# Nanobody edits at the surface of a ComEA family protein

An arginine on a helix, with acidic side chains close by, marked this site on a ComEA family DNA-binding protein from the Pseudomonas aeruginosa group. The binder was a 122-residue nanobody. All structures and outcomes came from computation, and no affinity was measured.

Target sequence: FMERIPTAEVVNINTADEATLVRGLNGVGEVKAKAIVEYRTAHGPFVSLDQLLEVKGVGPALLEKNRERIAIE

Starting nanobody: QVQLQESGGGLVQAGGSLRLSCAVSGSVFKIYSMDWYRQAPGKQRELVASLNRKGRTYYADSVKGRFTITRDNAKNTVYLQMNSLKPEDTAVYYCHADVTTPGPRRTRYEYWGQGTQVTVSS

Predicted starting complex, target first:
Amino acid sequence: FMERIPTAEVVNINTADEATLVRGLNGVGEVKAKAIVEYRTAHGPFVSLDQLLEVKGVGPALLEKNRERIAIE
Amino acid sequence: QVQLQESGGGLVQAGGSLRLSCAVSGSVFKIYSMDWYRQAPGKQRELVASLNRKGRTYYADSVKGRFTITRDNAKNTVYLQMNSLKPEDTAVYYCHADVTTPGPRRTRYEYWGQGTQVTVSS
């Protein structure tokens, strides 16, 4: 018997604080979580998830492995 | 399900204009944002523009001021107006939809069109 581990809760990229981003997203530590929050503070809320590629340290691989974990509204 | 169909690509001289269309059908109420990407041969696909449900837009620096993304809700169609085209804009352009699924498990997250070729001659 292998019980599926509950999927991590969906993280709202526009409202989650740094701690929530670190807990909820694979491959996102304190540095990247800070970069995400700094980006949306400077440029306004993300218009699309794909805009995350503009954040320093966030590349296509990181976005794709987290896409199902992220909500934007 | 959501289906996306691009049209409007073609051959154009540098300095010219084209308007791409992305016809959207299916469960359109689930769509949070519509995006245009492009991919030139041998290069990675890159985000060009986004338009979300709230009407906010994003443009890549390489196209800002030249490209405009708009939406016609009556026709469920998203447009990319491309002005002052350069040979560097030559690529296959893809329409992309990001969907939002409420709740603790996200089971739908994106759809892609098949792409339309844009070729800008010098």
């Amino acid at each position: 018997f292998m019980e599926r581990i509950p999927t991590a809760e969906v993280v709202n990229i526009n409202t989650a604080d740094e701690a929530t981003l670190v807990r909820g997203l694979n491959g996102v530590g304190e540095v990247k979580a800070k970069a995400i929050v700094e980006y949306r503070t400077a440029h306004g809320p993300f218009v699309s998830l794909d805009q995350l590629l503009e954040v320093k340290g966030v590349g296509p691989a990181l976005l794709e492995k987290n896409r199902e974990r992220i909500a934007i509204e | 399900q959501v289906q996306l169909q691009e049209s409007g690509g073609g051959l154009v001289q540098a300095g010219g204009s084209l308007r791409l269309s992305c016809a959207v059908s299916g469960s359109v109420f689930k769509i949070y944002s519509m995006d245009w990407y492009r991919q030139a041969p041998g290069k990675q696909r890159e985000l060009v523009a986004s338009l979300n449900r709230k009407g906010r837009t994003y443009y890549a620096d390489s196209v800002k001021g030249r490209f405009t993304i708009t939406r016609d809700n009556a026709k469920n169609t998203v447009y990319l107006q491309m002005n002052s085209l350069k040979p560097e804009d030559t690529a296959v352009y893809y329409c992309h939809a990001d969907v939002t699924t409420p709740g603790p498990r996200r089971t739908r997250y994106e759809y892609w069109g098949q792409g339309t070729q844009v070729t800008v001659s010098s």

Residues were numbered sequentially along each chain, not by an antibody scheme. Every edit was made in the binder, and each trial was compared with the reference, the best design up to that point.

## 1. Positions 103 and 110

The predicted outcome of glycine 103 to histidine and glutamate 110 to tryptophan, both in CDR3, was a far less stable complex. Gly103 had made no lasting contact, while Glu110 had formed a salt bridge with the target's Arg67 despite lying near its like-charged Glu64. The variant could not be placed reliably, so neither edit could be singled out, and both were discarded.

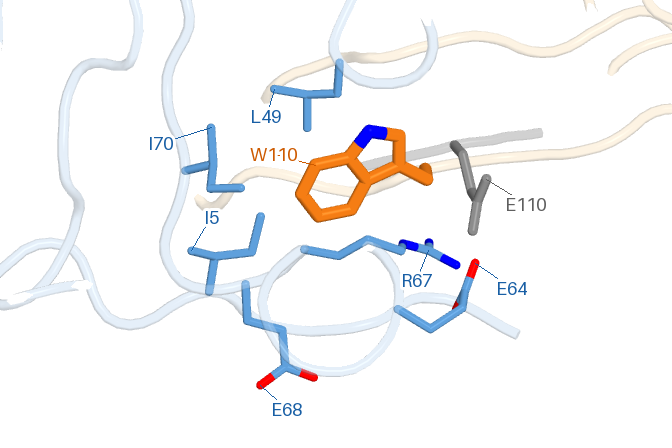
Glutamate 110 to tryptophan near the target's Glu64 and Arg67, with the old side chain gray, the new one orange and target residues blue. Each close-up shows one of several predicted models, with close polar atoms joined by dashes; the discussion ignores those that don't recur across predictions.

## 2. Positions 58 and 102

Incorporating tyrosine 58 to tryptophan in CDR2 and proline 102 to alanine in CDR3 boosted predicted affinity. Trp58 lay against the target's Val47, Gln51 and Glu54, as the tyrosine had, but lacked its hydrogen bond to Glu54. Position 102 made no persistent contact in either form. The broader ring may have covered this patch better, although an effect of alanine on the loop remained possible. Both edits entered the reference.

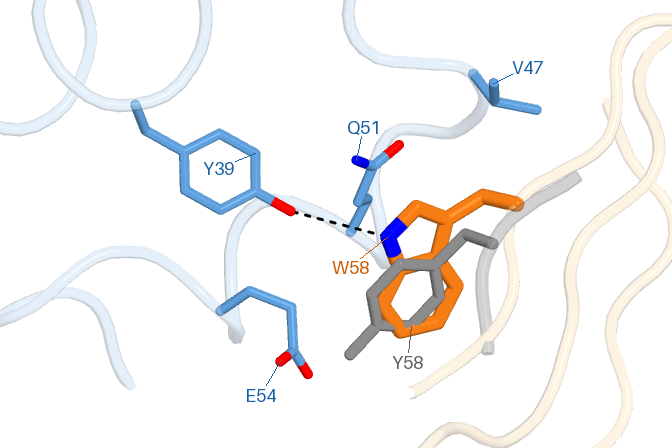
Tyrosine 58 to tryptophan beside the target's Val47, Gln51 and Glu54.

## 3. Position 54

Following lysine 54 to arginine in CDR2, the modelled complex was about equally stable. Arginine preserved the contact with the target's terminal Glu73 and added a salt bridge to it. An ion pair at a chain end, probably mobile and exposed to water, may have been worth little. Lysine was retained.

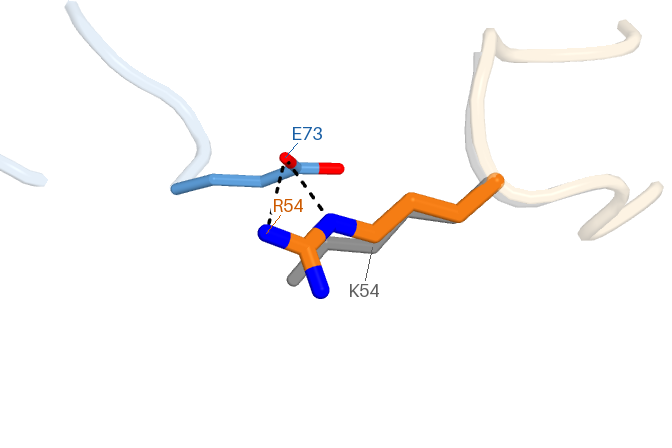
Lysine 54 to arginine beside the target's Glu73.

## 4. Positions 32, 56 and 110

Together, tyrosine 32 to phenylalanine in CDR1, arginine 56 to lysine in CDR2 and glutamate 110 to arginine were predicted to destabilize the complex. Position 32 lost a faint contact with the target's Ile72, and Lys56 only grazed the target's Val47, where arginine had packed. Arg110 formed salt bridges with the target's Asp50 and Glu64 but faced the positive Arg67, apparently trading one repulsion for another. The individual costs were unresolved, and no edit was kept.

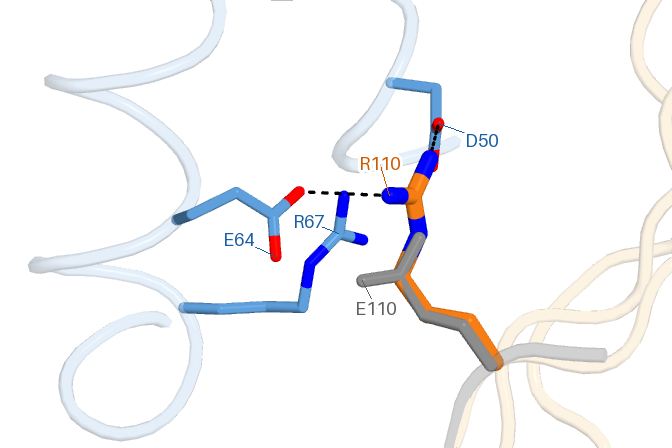
Glutamate 110 to arginine among the target's Asp50, Glu64 and Arg67.

## 5. Positions 51, 98 and 108

Incorporating leucine 51 to valine in CDR2, with aspartate 98 to phenylalanine and arginine 108 to tyrosine in CDR3, sharply reduced predicted affinity. Leu51 had no regular target contact, but Asp98 had formed a salt bridge with the target's Arg67. Arg108 had rested on the target's Arg67 and Glu68 and hydrogen-bonded to the Arg67 backbone. No dependable binding mode emerged, plausibly because aromatic rings could not replace these polar interactions. The reference stood.

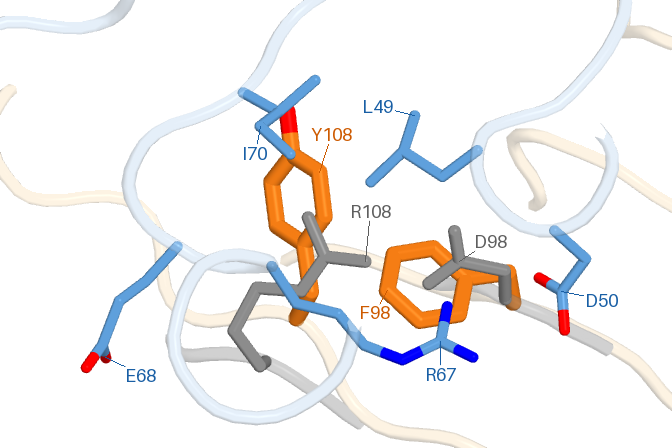
Arginine 108 to tyrosine and aspartate 98 to phenylalanine, overlaid on the earlier pose near the target's Asp50, Arg67 and Glu68.

## 6. Position 57

Following threonine 57 to asparagine in CDR2, predicted stability was essentially the same. Both small polar residues merely brushed the target's Val47, which suggested a peripheral position. Threonine stayed.

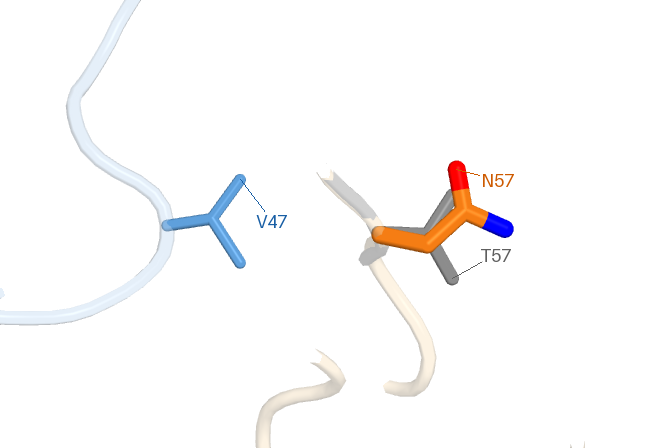
Threonine 57 to asparagine near the target's Val47.

## 7. Positions 52 and 53

The computed outcome of asparagine 52 to aspartate and arginine 53 to valine, both in CDR2, was severe destabilization. Asn52 had packed against the target's Val47 and hydrogen-bonded to its backbone, and Arg53 had paired with the target's Glu73. Aspartate lacks the amide donor and valine the charge, so either loss could explain why the variant found no reliable placement. Both edits were dropped.

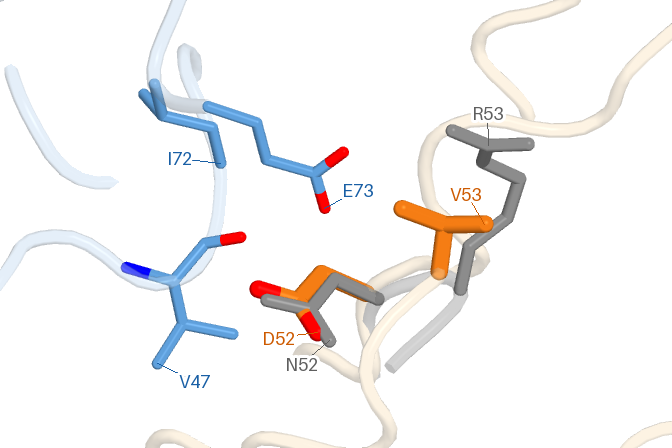
Asparagine 52 to aspartate and arginine 53 to valine, overlaid on the earlier pose near the target's Val47 and Glu73.

## 8. Position 110

Incorporating glutamate 110 to serine raised predicted affinity. Glutamate had paired with the target's Arg67 while lying close to its acidic Asp50 and Glu64. Serine gave up that salt bridge and hydrogen-bonded to Glu64, so a neutral hydroxyl appeared to suit the mixed charges better. Elsewhere, the binder's Lys54 gained a salt bridge to the target's Glu73, and the binder's Arg108 lost its bond to the Arg67 backbone. This variant became the reference.

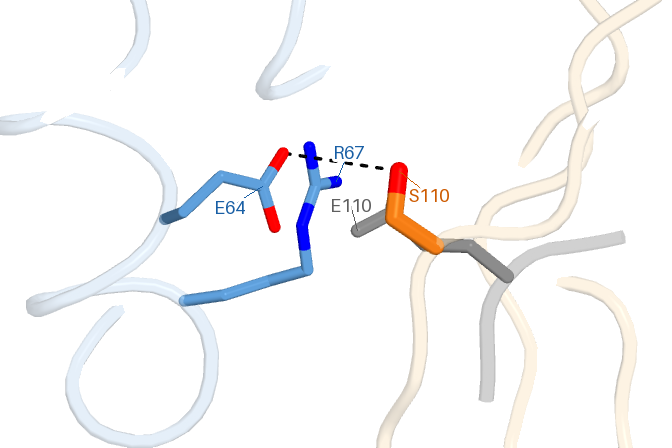
Glutamate 110 to serine beside the target's Glu64 and Arg67.

## 9. Positions 54, 58 and 102

Following lysine 54 to serine, tryptophan 58 to tyrosine and alanine 102 to proline, the modelled complex was much less stable. Ser54 lost lysine's packing and salt bridge with the target's Glu73. Tyr58 covered the same target residues as tryptophan, Pro102 stayed clear, and the binder's Ser33 gained contact with the target's Ser48. The decline was consistent with reversing trial 2, though losing the charge at 54 may also have mattered. Nothing was carried forward.

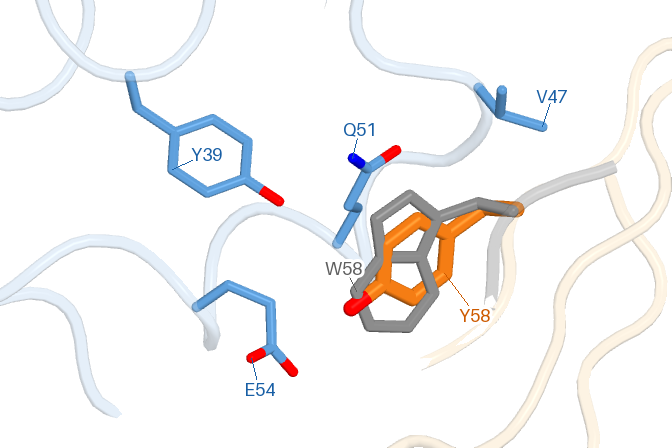
Tryptophan 58 to tyrosine beside the target's Val47, Gln51 and Glu54.

## 10. Positions 35, 52 and 110

The combination of aspartate 35 to glutamate in CDR1, asparagine 52 to threonine and serine 110 to aspartate was predicted to destabilize the complex. Position 35 moved from near the target's Asp50 onto its Ser48, and position 52 left the target's Val47 to hydrogen-bond with Glu73. Asp110 paired with the target's Arg67 but restored the charge conflict with Asp50 and Glu64.

The binder shifted, gaining backbone hydrogen bonds through CDR2, while its framework Tyr37 lost hold of the target's Asp50 and Leu53. The new contacts apparently did not compensate, and the edits were set aside.

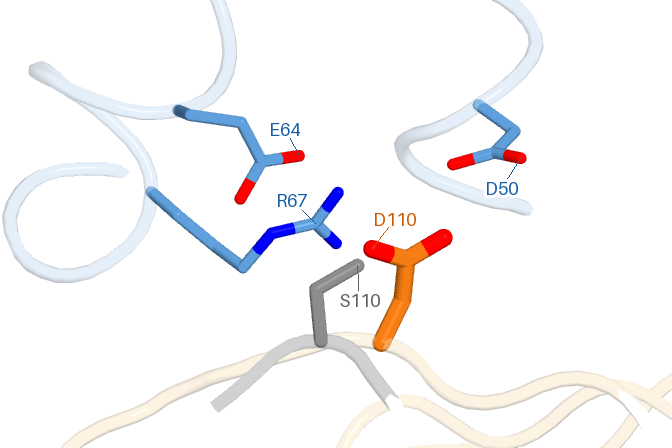
Serine 110 to aspartate among the target's Asp50, Glu64 and Arg67.

## 11. Position 54

Incorporating lysine 54 to arginine, now alongside Ser110, did not appreciably alter predicted affinity. Arginine kept the salt bridge with the target's Glu73 but no longer packed against it. The two basic residues appeared interchangeable, and lysine remained.

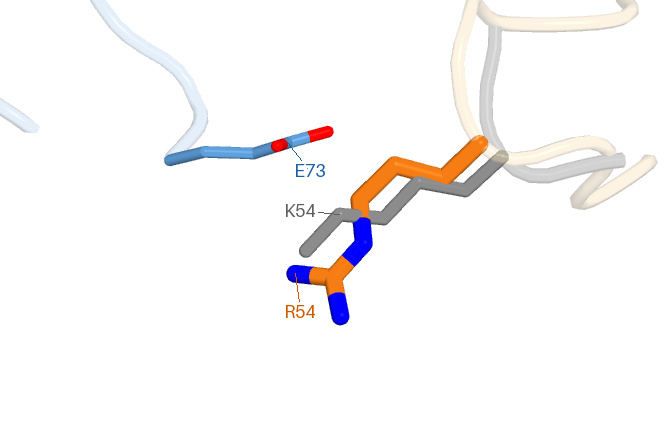
Lysine 54 to arginine next to the target's Glu73.

## 12. Position 110

Following serine 110 to arginine, the computed complex was far less stable. Serine's hydrogen bond to the target's Glu64 gave way to salt bridges with Asp50 and Glu64, with the new positive charge pressed against the target's Arg67. The binder also lost Tyr37's contact with the target's Leu53 and Lys54's salt bridge to Glu73. Repulsion and bulk probably outweighed the new ion pairs, since a charge of either sign met a like charge here. Serine was kept.

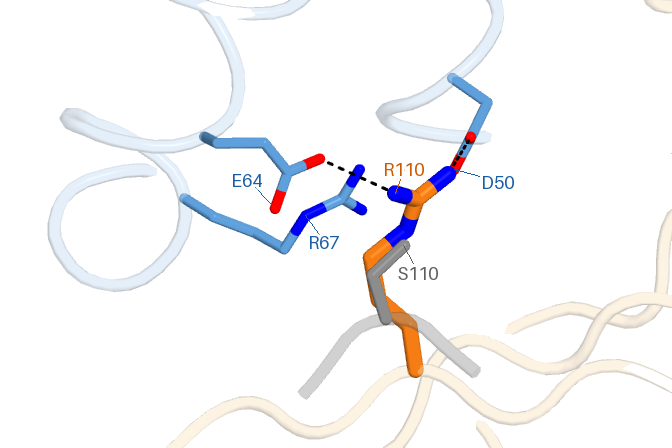
Serine 110 to arginine among the target's Asp50, Glu64 and Arg67.

## 13. Positions 35, 56 and 57

The predicted outcome of aspartate 35 to glutamine, arginine 56 to phenylalanine and threonine 57 to isoleucine was a large loss of stability. Gln35 replaced a charge conflict with a hydrogen bond to the target's Asp50, but the binder shifted. Position 56 moved from the target's Val47 to Gln51 and Glu54, position 57 lost its light touch on Val47, and the binder's framework Leu47 left the target's Gln51. The displacement may have cost more than the new bond returned. None of the edits was adopted.

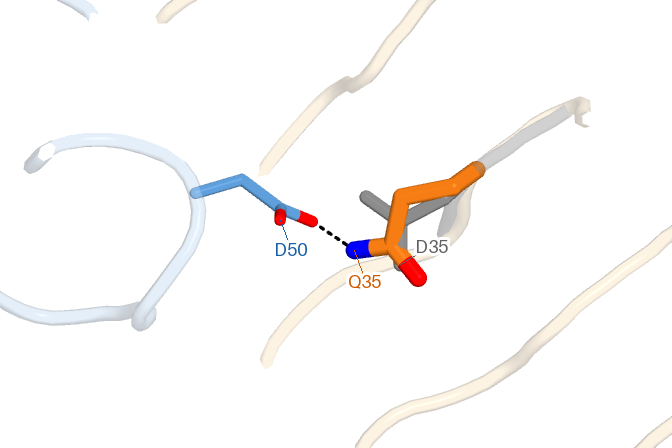
Aspartate 35 to glutamine beside the target's Asp50, with the old binder overlaid on the new pose.

## 14. Positions 32, 54 and 109

Incorporating tyrosine 32 to histidine, lysine 54 to arginine and, in CDR3, tyrosine 109 to glutamate increased predicted affinity. Position 32 remained off the target, Arg54 only skimmed the target's Glu73 where lysine had formed a salt bridge, and position 109 grazed the target's Arg67 both before and after. The contacts did not explain the gain. All three edits joined the reference.

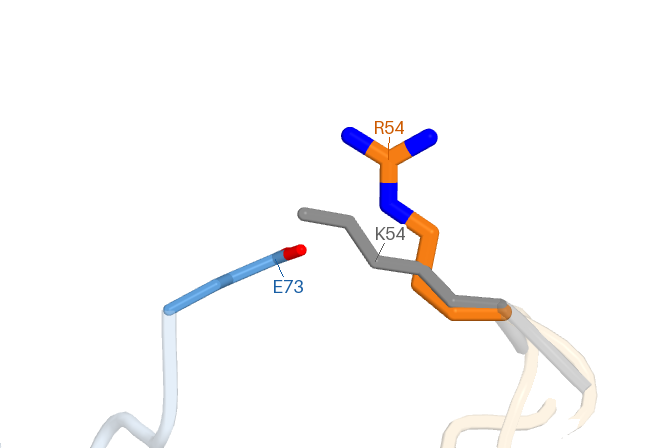
Lysine 54 to arginine near the target's Glu73.

## 15. Positions 35 and 58

Following aspartate 35 to arginine and tryptophan 58 to asparagine, predicted stability fell steeply. Asp35 had lain against the target's Asp50, so reversing its charge might have relieved repulsion, but the variant had no trustworthy binding mode. Arginine may have been too long, or asparagine too small to replace tryptophan over the target's Val47, Gln51 and Glu54. The reference was unchanged.

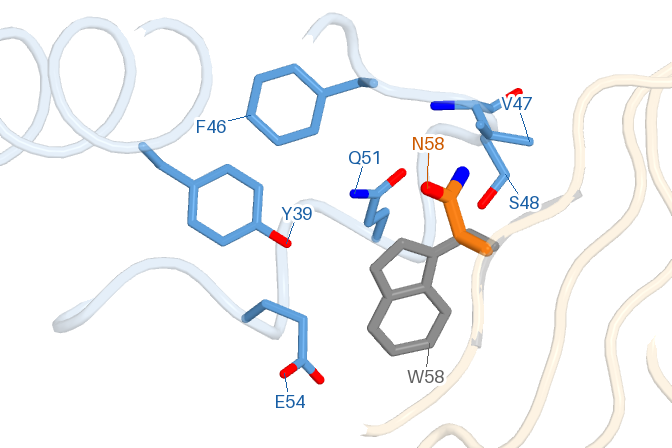
Tryptophan 58 to asparagine, overlaid on the earlier pose near the target's Val47, Gln51 and Glu54.

## 16. Position 56

On its own, arginine 56 to phenylalanine left the modelled complex about as stable as before. Both side chains packed against the target's Val47, suggesting that contact mattered more than charge and that phenylalanine was unlikely to explain trial 13 alone. Arginine was retained.

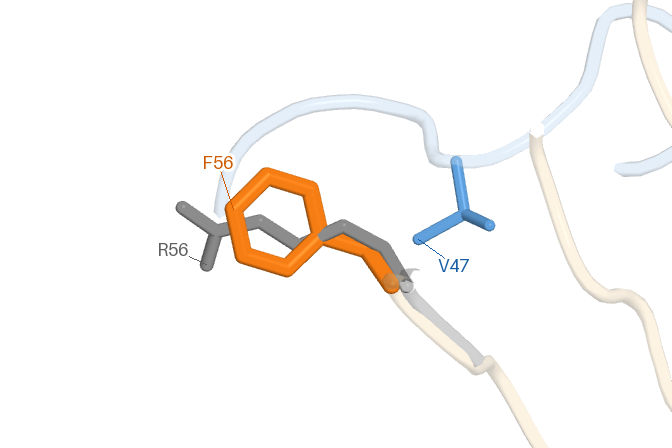
Arginine 56 to phenylalanine beside the target's Val47.

## 17. Position 108

Incorporating arginine 108 to tyrosine greatly reduced predicted affinity. Arginine had spanned the target's Leu49, Arg67 and Glu68 and hydrogen-bonded to the Ile70 backbone, whereas tyrosine kept only the Leu49 contact. The binder's Asp35 gained a hydrogen bond to the target's Ser48, but Arg56 and Asp98 stopped packing on the target's Val47 and Arg67, respectively. A rigid ring apparently could not match arginine's flexible reach and hydrogen bonding. The edit was discarded.

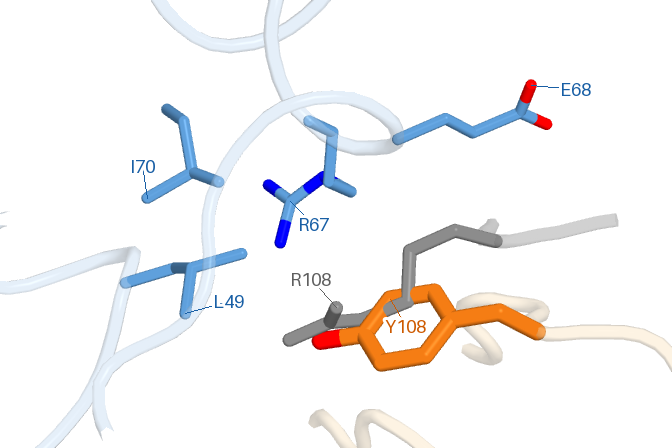
Arginine 108 to tyrosine among the target's Leu49, Arg67, Glu68 and Ile70.

## 18. Position 96

Following histidine 96 to tyrosine in CDR3, the complex was predicted to be far less stable. His96 had only lightly touched the target's Asp50 and Arg67, yet the variant could not be positioned with confidence. Those contacts explained little, although the larger ring may have crowded the interface or disturbed the loop. Histidine stayed.

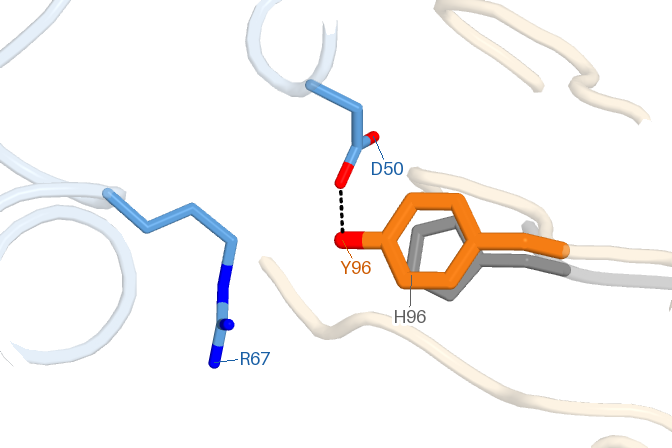
Histidine 96 to tyrosine near the target's Asp50 and Arg67.

## The final design and what the predictions favored

The best design came from trial 14 and carried His32, Arg54, Trp58, Ala102, Glu109 and Ser110. Its interface was modelled with confidence, and it was predicted to bind far better than the starting nanobody.

Final nanobody: QVQLQESGGGLVQAGGSLRLSCAVSGSVFKIHSMDWYRQAPGKQRELVASLNRRGRTWYADSVKGRFTITRDNAKNTVYLQMNSLKPEDTAVYYCHADVTTAGPRRTRESYWGQGTQVTVSS

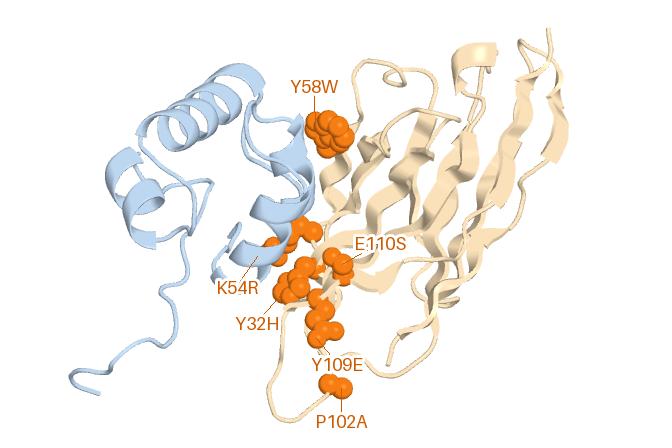
The final complex, with the target pale blue, the binder pale orange and side chains that differ from the start as orange spheres.

Around the target's Arg67, the predictions favored a small, neutral hydrogen-bonding residue at binder position 110, where serine reached both Glu64 and Arg67. They also favored arginine at 108, which lay across the target's Leu49, Arg67 and Glu68 and bonded to the Ile70 backbone. The binder's Asp98 supplied the salt bridge to Arg67, though it was never edited alone.

Around the target's Val47, the favored designs had a broad aromatic ring at 58, asparagine at 52 for the backbone hydrogen bond, and arginine or phenylalanine at 56 for packing. The evidence for 52 and 58 came only from combined edits. Two unedited binder residues also held the interface: Tyr37 on the target's Asp50 and Leu53, and Ser50 on the target's Ser48.

The predictions argued against charge or bulk at 110, tyrosine at 96 or 108, and combinations that shifted the binder. Every variant that replaced the binder's Asp35 fared worse despite its charge conflict with the target's Asp50, although each carried other edits. Overall, the predictions favored preserved packing and backbone hydrogen bonds over additional salt bridges.